Engineer: The target is an Acidobacteriota transglycosylase SLT domain-containing protein, possibly just one domain: MDSLLKTFNVDQARRNRVAQAIVSSSRKHNVDARLIASVMIVESRGNPFAISHSDAVGIMQIHVPTWAQTLDEEGINLFKIEDNVDFGVRILKHYVEQYGHDEGIKRYNGWNIGDPESAQNAEAYLRKVQRVYLSAIPTQ

The starting antibody Fv is: VH: EVQLVESGGGLVQPGGSLRLSCAASGLTISNYAMSWVRQAPGKGLEWVSVFYSGGTTINADSVKGRFTISRDNSKNTLYLQMNSLRAEDTAVYYCARIRKFRDLVVWGQGTTVTVSS VL: DIQMTQSPSSLSASVGDRVTITCRASQSNTLNLNWYQQKPGKAPKLLIYAIESLQSGVPSRFSGSGSGTDFTLTISSLQPEDFAIYYCQEHDLQTQMWTFGPGTKVDIK

In silico complex, binder last:
Amino acid sequence: MDSLLKTFNVDQARRNRVAQAIVSSSRKHNVDARLIASVMIVESRGNPFAISHSDAVGIMQIHVPTWAQTLDEEGINLFKIEDNVDFGVRILKHYVEQYGHDEGIKRYNGWNIGDPESAQNAEAYLRKVQRVYLSAIPTQ
Amino acid sequence: EVQLVESGGGLVQPGGSLRLSCAASGLTISNYAMSWVRQAPGKGLEWVSVFYSGGTTINADSVKGRFTISRDNSKNTLYLQMNSLRAEDTAVYYCARIRKFRDLVVWGQGTTVTVSS
Amino acid sequence: DIQMTQSPSSLSASVGDRVTITCRASQSNTLNLNWYQQKPGKAPKLLIYAIESLQSGVPSRFSGSGSGTDFTLTISSLQPEDFAIYYCQEHDLQTQMWTFGPGTKVDIK
């Protein structure tokens, strides 16, 4: 875990806390910790204050308009690393279980079937997640 | 057909102010992150400012405190208010639409700002 | 601030040549590296986004690759319309800044 976060320049000051949040959510939700880390690196590179082009917030880039009611009801603080990671893992798990591994990852990106621009972006996103994921696998 | 059309460039004295406009057609700018990028004569590209769809703005260090990006959704128009202009602000100014990978997928034709006494 | 570099700053090549342009990113293992073409008097045009993804409508002779800090744009068979300046660009998700390389001018012999 720590070596992958170091390879992709996750800020040293928060790297241990990020790693612990990923491992904790991985165990809690039974989701591959390396997949969680790979999605996080693509989404924010470990920046808990990341803001996207479309109102996604924090380290796992939670799309606020989609999840606003649930976030409010559960009192989730998206700027807190642990809350953001845990909620992101819940979303990722939902899509991966419903649509399978690769299609679930594309759905995490927000891919809409039938939109050609969305389909191209989803393929590029999946390739980025795979690049990060495979970089953590020992070649020896 | 998506088009971004910049306007409002011209000649201005150092210390002066100018407001650039970027009128969009074929897209609704409130759905996207929008950016200004400039290019000084004979030089490369320099990012200036971004307006994220949710309203957050970020400026490059070179223009921080002097330039303000804004958006008018009813006019589908992006603005750049430039104050305390300097000779080094002389450039062609482009507006652009930003995508998820922070690529600038759509560009306007540019408007020219000249800061000279 | 950390600056990107590009190499070479200019080159001349013949139609049909394979051309390779390199970009050194300011961040190791950046995932947000994009390439643009700018013809004289015109706005830049996106060619490659996210290291290797070809933008819609861009000819397949253009390709991108790289890892670490070193990234390349390749034109497999140079055409007369490829006379332009080529820029790489990165975005740092931590500082939230866009940075462009200084550009590479490609002249047709």

How does it sit?

Analyst: Structures and binding outcomes here are all computed, with each verdict drawn from a predicted interface rather than a measurement. Numbering is sequential along each chain. Antibody residues are marked heavy or light; unmarked ones are the target's.

Heavy CDR-H1 and CDR-H2 meet the loop around His53, while CDR-H3 forms salt bridges with Glu43 and Glu117 and lies against the helix from Asn121 to Lys128. The light chain meets that helix through Val132, plus Thr7 to Asn9 and the Arg45 loop.

Engineer: What happens with light Y49Q/Q94F?

Analyst: Light Tyr49, in the framework, rests on Ala124, and light Gln94 in CDR-L3 hydrogen-bonds to the Arg45 backbone. Predicted affinity is far lower. No reliable pose emerges, so blame is hard to assign, though phenylalanine cannot make that hydrogen bond.

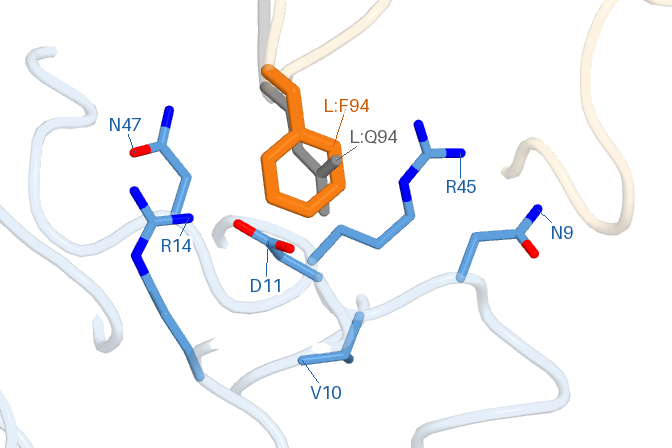
Light Q94F near target Arg45 and Asn47, with the old side chain gray, the new orange and target residues blue. In every panel, a dashed line is a polar contact in that particular model; only those that persist from model to model count as bonds in the text.

Engineer: And heavy F101H with light H91Y?

Analyst: Heavy Phe101 in CDR-H3 lies against Asn121, Ala124, Tyr125 and Lys128; light His91 in CDR-L3 has no lasting contact. This candidate is predicted to bind much more tightly and becomes the incumbent. Heavy His101 keeps most of the packing and hydrogen-bonds to Lys128 and the Asn121 backbone, while light Tyr91 makes no stable contact. A polar ring plausibly suits this partly polar surface, though neither change is isolated.

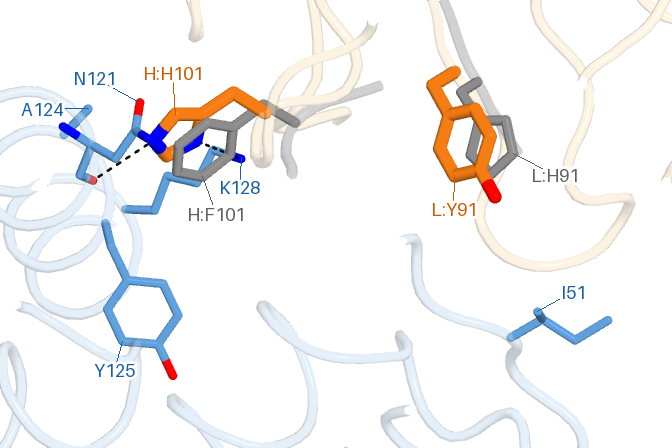
Heavy F101H and light H91Y, with target Asn121, Tyr125 and Lys128.

Engineer: What about heavy R97K with light Y49A?

Analyst: Heavy Arg97 in CDR-H3 forms a salt bridge with Glu117, and light Tyr49 covers Ala124. The pair is predicted to diminish binding sharply. The pose is uncertain, but lysine's shorter reach or the missing ring could matter.

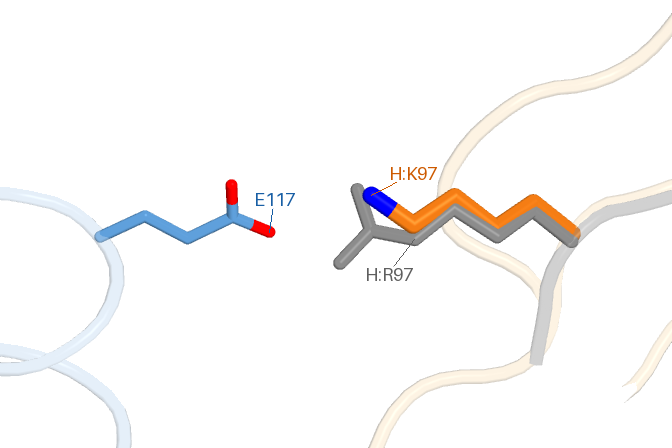
Heavy R97K beside target Glu117.

Engineer: How does heavy I98V/R102Y fare?

Analyst: Both lie in CDR-H3, where heavy Ile98 has no persistent contact and heavy Arg102 grazes Ser52 and His53. Predicted affinity is higher, and both changes join the incumbent. Neither new residue holds the target steadily, so contacts don't explain the gain.

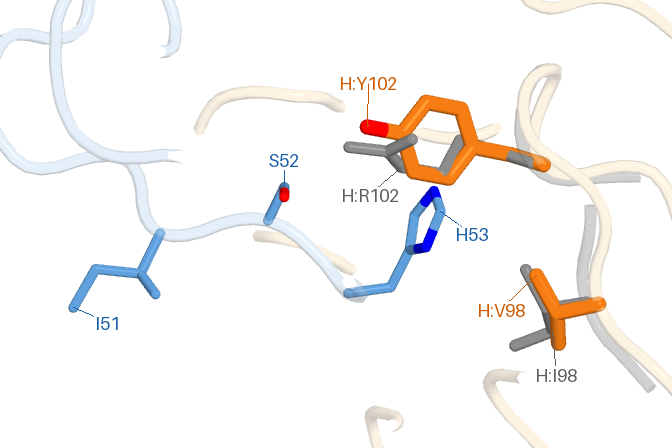
Heavy I98V/R102Y near target Ser52 and His53.

Engineer: What does light N32Y/Y49S do?

Analyst: In the incumbent, light Asn32 of CDR-L1 hydrogen-bonds to Lys128, and light Tyr49 still meets Ala124. The candidate is predicted to bind far more weakly. Light Tyr32 leans on Lys128 and bonds to the Val42 backbone, light Ser49 loses Ala124, and two light-chain contacts with Arg45 disappear. Added bulk at one site and lost packing at the other may unsettle the chain.

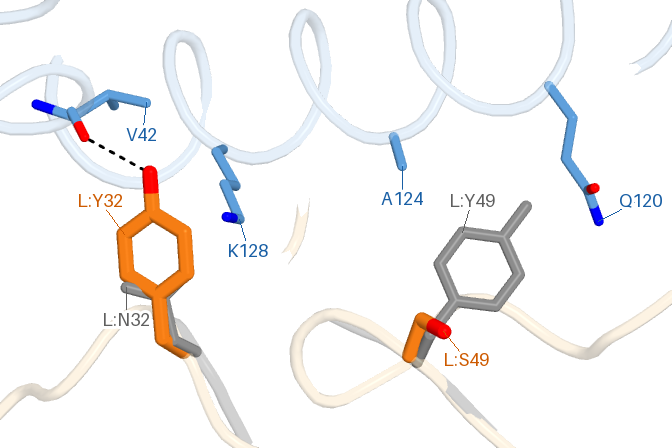
Light N32Y/Y49S with target Val42, Ala124 and Lys128.

Engineer: And light L31P/N32D?

Analyst: Light Leu31 in CDR-L1 nestles against Val42, Lys128, Arg131 and Val132, beside light Asn32's bond to Lys128. Predicted affinity is much lower. Light Asp32 gains a salt bridge with Lys128, but light Pro31 retains only Lys128. The charge pair apparently cannot make up for lost hydrophobic packing or a stiffened loop.

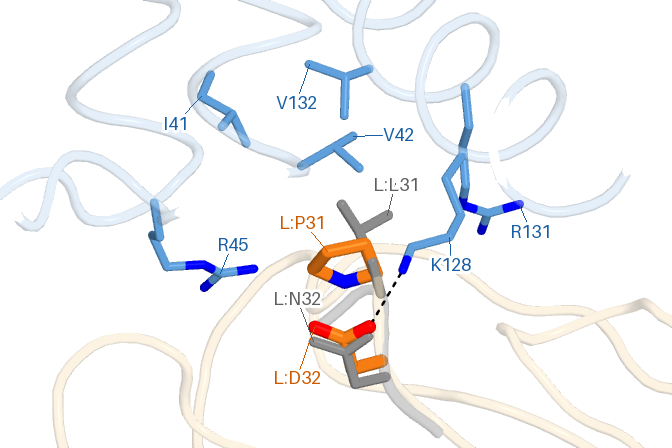
Light L31P/N32D among target Val42, Lys128, Arg131 and Val132.

Engineer: What of heavy G54K with light I51L?

Analyst: Heavy Gly54 in CDR-H2 only brushes His53 and Asp55, and light Ile51 in CDR-L2 rests on Arg131. Together the changes are predicted to boost binding, and both carry forward. Heavy Lys54 lies against Ser54 and Asp55, with a backbone-to-backbone hydrogen bond to His53, while light Leu51 keeps Arg131. Fuller coverage of the loop may outweigh two light-chain contacts lost elsewhere, though credit cannot be divided.

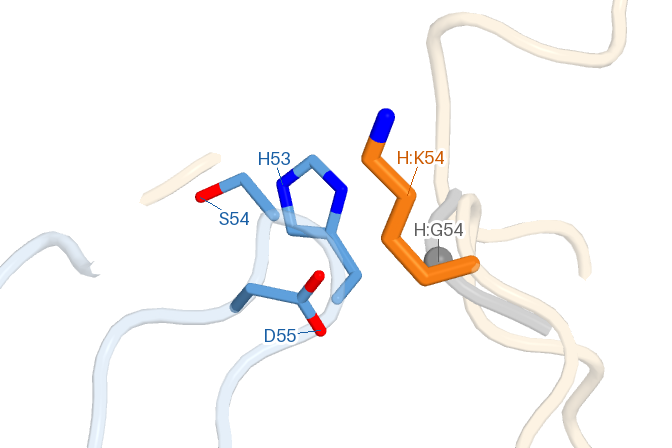
Heavy G54K beside target His53, Ser54 and Asp55.

Engineer: How about heavy S53L with light N32R?

Analyst: Heavy Ser53 in CDR-H2 shares a backbone hydrogen bond with His53, and light Asn32 holds Lys128. This is predicted to diminish binding greatly. Heavy Leu53 keeps its bond and adds packing on Ser54. Light Arg32 reaches the Val42 and Glu43 backbones but puts positive charge near Lys128, so repulsion is a likely contributor.

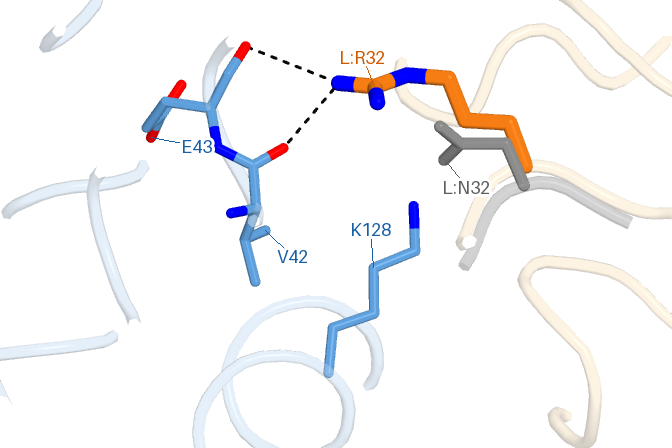
Light N32R near target Val42, Glu43 and Lys128.

Engineer: And light L31A/S53T?

Analyst: Light Leu31 now contacts Val42, Lys128 and Val132, with a backbone hydrogen bond to Lys128; light Ser53 in CDR-L2 skims Ala124. The candidate is predicted to bind much more weakly. There is no dependable pose, but alanine is probably too small to span the two valines.

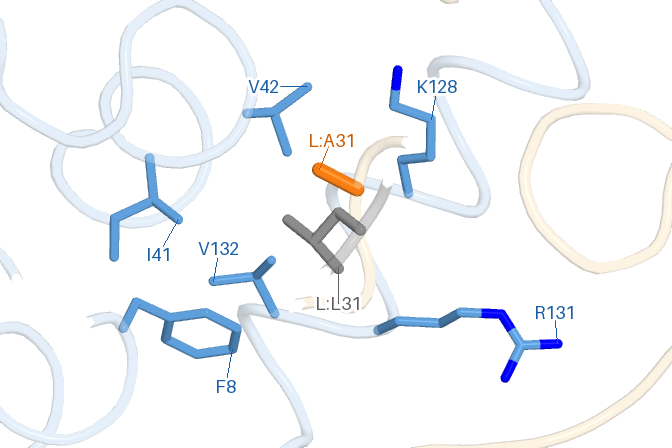
Light L31A facing target Val42, Lys128 and Val132.

Engineer: What follows from heavy R99L with light N32S?

Analyst: Heavy Arg99 in CDR-H3 lies along Glu117 and Asn121, forming a salt bridge with the former, while light Asn32 bonds to Lys128. Predicted affinity is far lower. Heavy Leu99 hardly meets Glu117, and light Ser32 scarcely reaches Lys128. Losing both polar links probably outweighs new CDR-L3 bonds to the Asn9 and Ile51 backbones.

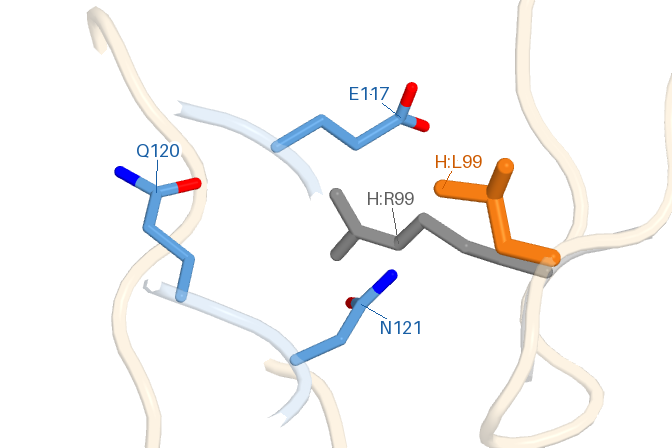
Heavy R99L near target Glu117 and Asn121.

Engineer: What about heavy Y102N with light L31Y?

Analyst: Heavy Tyr102 just brushes Glu43, and light Leu31 sits against the valines and Lys128. These changes are predicted to diminish binding severely. No trustworthy pose results; tyrosine may be too bulky for the leucine's space.

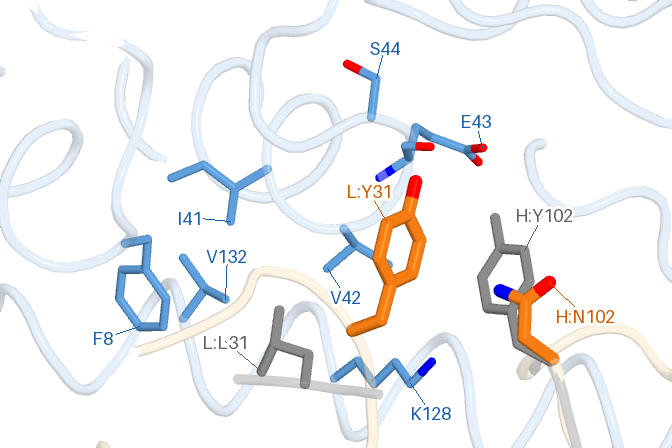
Light L31Y and heavy Y102N laid onto the earlier design's pose, near target Val42, Glu43, Lys128 and Val132.

Engineer: And heavy Y102R with light D92E?

Analyst: The first restores the original arginine where tyrosine grazes Glu43. The second lengthens light Asp92 in CDR-L3, which forms a salt bridge with Arg45. The candidate is predicted to bind far more weakly. Light Glu92 loses the bridge despite keeping its charge, suggesting that length matters. Heavy Arg102 only skims His53, and the reversal may also contribute.

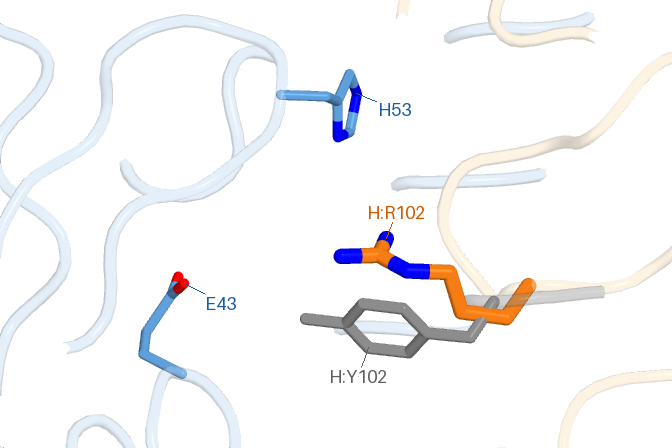
Heavy Y102R near target Glu43 and His53.

Engineer: How does heavy R97K do with light S28N?

Analyst: Heavy Arg97 pairs with Glu117, and the backbone of light Ser28 in CDR-L1 bonds to Asn9. Predicted affinity is lower. Heavy Lys97 has no stable contact, light Asn28's backbone bonds to Arg45 instead, and light Gln27 releases Arg45. Lysine may lack the reach and forked tip that hold Glu117.

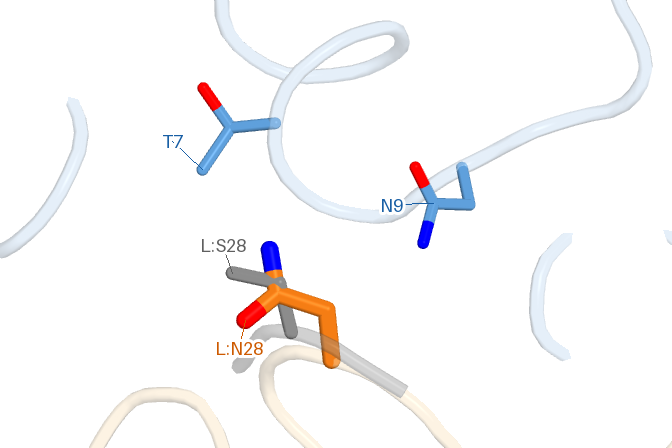
Light S28N near target Thr7 and Asn9.

Engineer: What about heavy H101N with light Q94N?

Analyst: Heavy His101 packs along the helix and bonds to Asn121 and Lys128; light Gln94 lies on Arg45 and bonds to its backbone. The pair is predicted to diminish binding. Heavy Asn101 keeps only the Lys128 bond, and light Asn94 merely grazes the loop. Polarity alone seems insufficient without the ring and the longer reach.

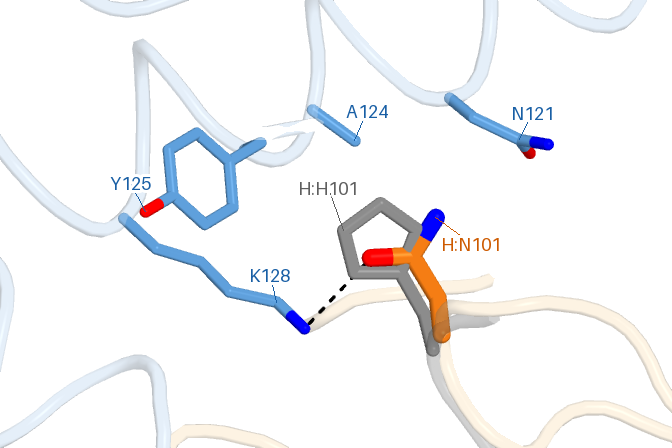
Heavy H101N with target Asn121, Ala124, Tyr125 and Lys128.

Engineer: And light N32Y/E52W?

Analyst: Light Asn32 bonds to Lys128, while light Glu52 in CDR-L2 now only brushes Arg127. Predicted affinity is much lower. The pose is unresolved, but two large rings may crowd the helix, and a negative charge is lost beside a basic surface.

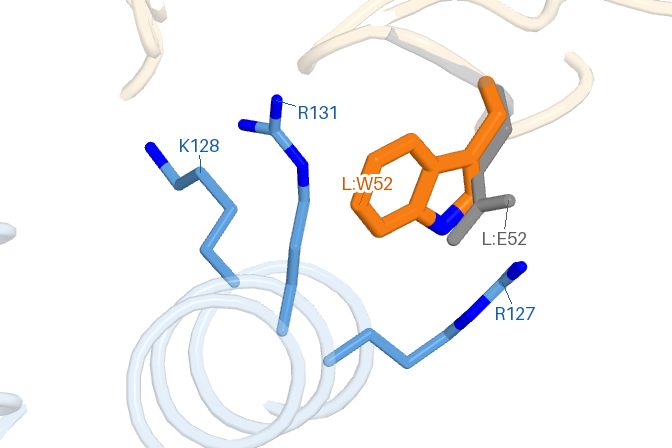
Light E52W near target Arg127, Lys128 and Arg131.

Engineer: Which design comes out best?

Analyst: The incumbent with heavy G54K/I98V/F101H/R102Y and light I51L/H91Y. It has a confidently modelled interface and is predicted to bind far more tightly than the start.

Its sequence is: VH: EVQLVESGGGLVQPGGSLRLSCAASGLTISNYAMSWVRQAPGKGLEWVSVFYSKGTTINADSVKGRFTISRDNSKNTLYLQMNSLRAEDTAVYYCARVRKHYDLVVWGQGTTVTVSS VL: DIQMTQSPSSLSASVGDRVTITCRASQSNTLNLNWYQQKPGKAPKLLIYALESLQSGVPSRFSGSGSGTDFTLTISSLQPEDFAIYYCQEYDLQTQMWTFGPGTKVDIK

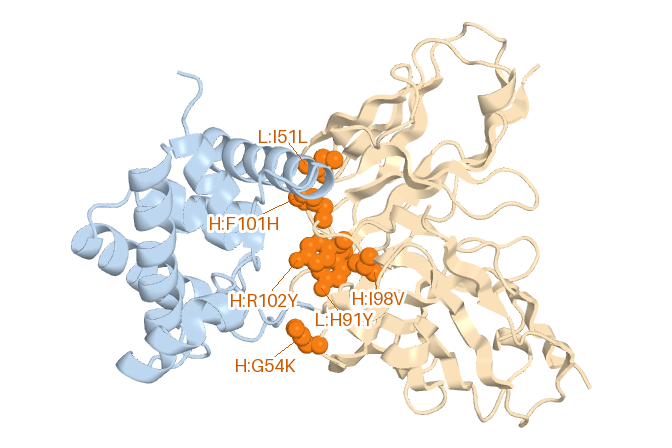
The final complex, target pale blue and binder pale orange, with side chains that differ from the start as orange spheres.

Engineer: So what does this target want?

Analyst: Every change comes paired, so preferences at single positions are inferences. Along the helix, the predictions favor a polar ring at heavy 101, a medium hydrophobic side chain at light 31 against Val42 and Val132, a neutral amide at light 32 for Lys128, and tyrosine at light 49 over Ala124.

They favor arginines at heavy 97 and 99 for Glu117, and aspartate at light 92 with glutamine at light 94 for Arg45. Lysine at heavy 54 covers the His53 loop, and tyrosine at heavy 102 appears preferable despite little contact.

They argue against shrinking or enlarging light Leu31, replacing light Asn32 or light Tyr49, placing positive charge against Lys128, and assuming that a same-charge swap preserves a salt bridge.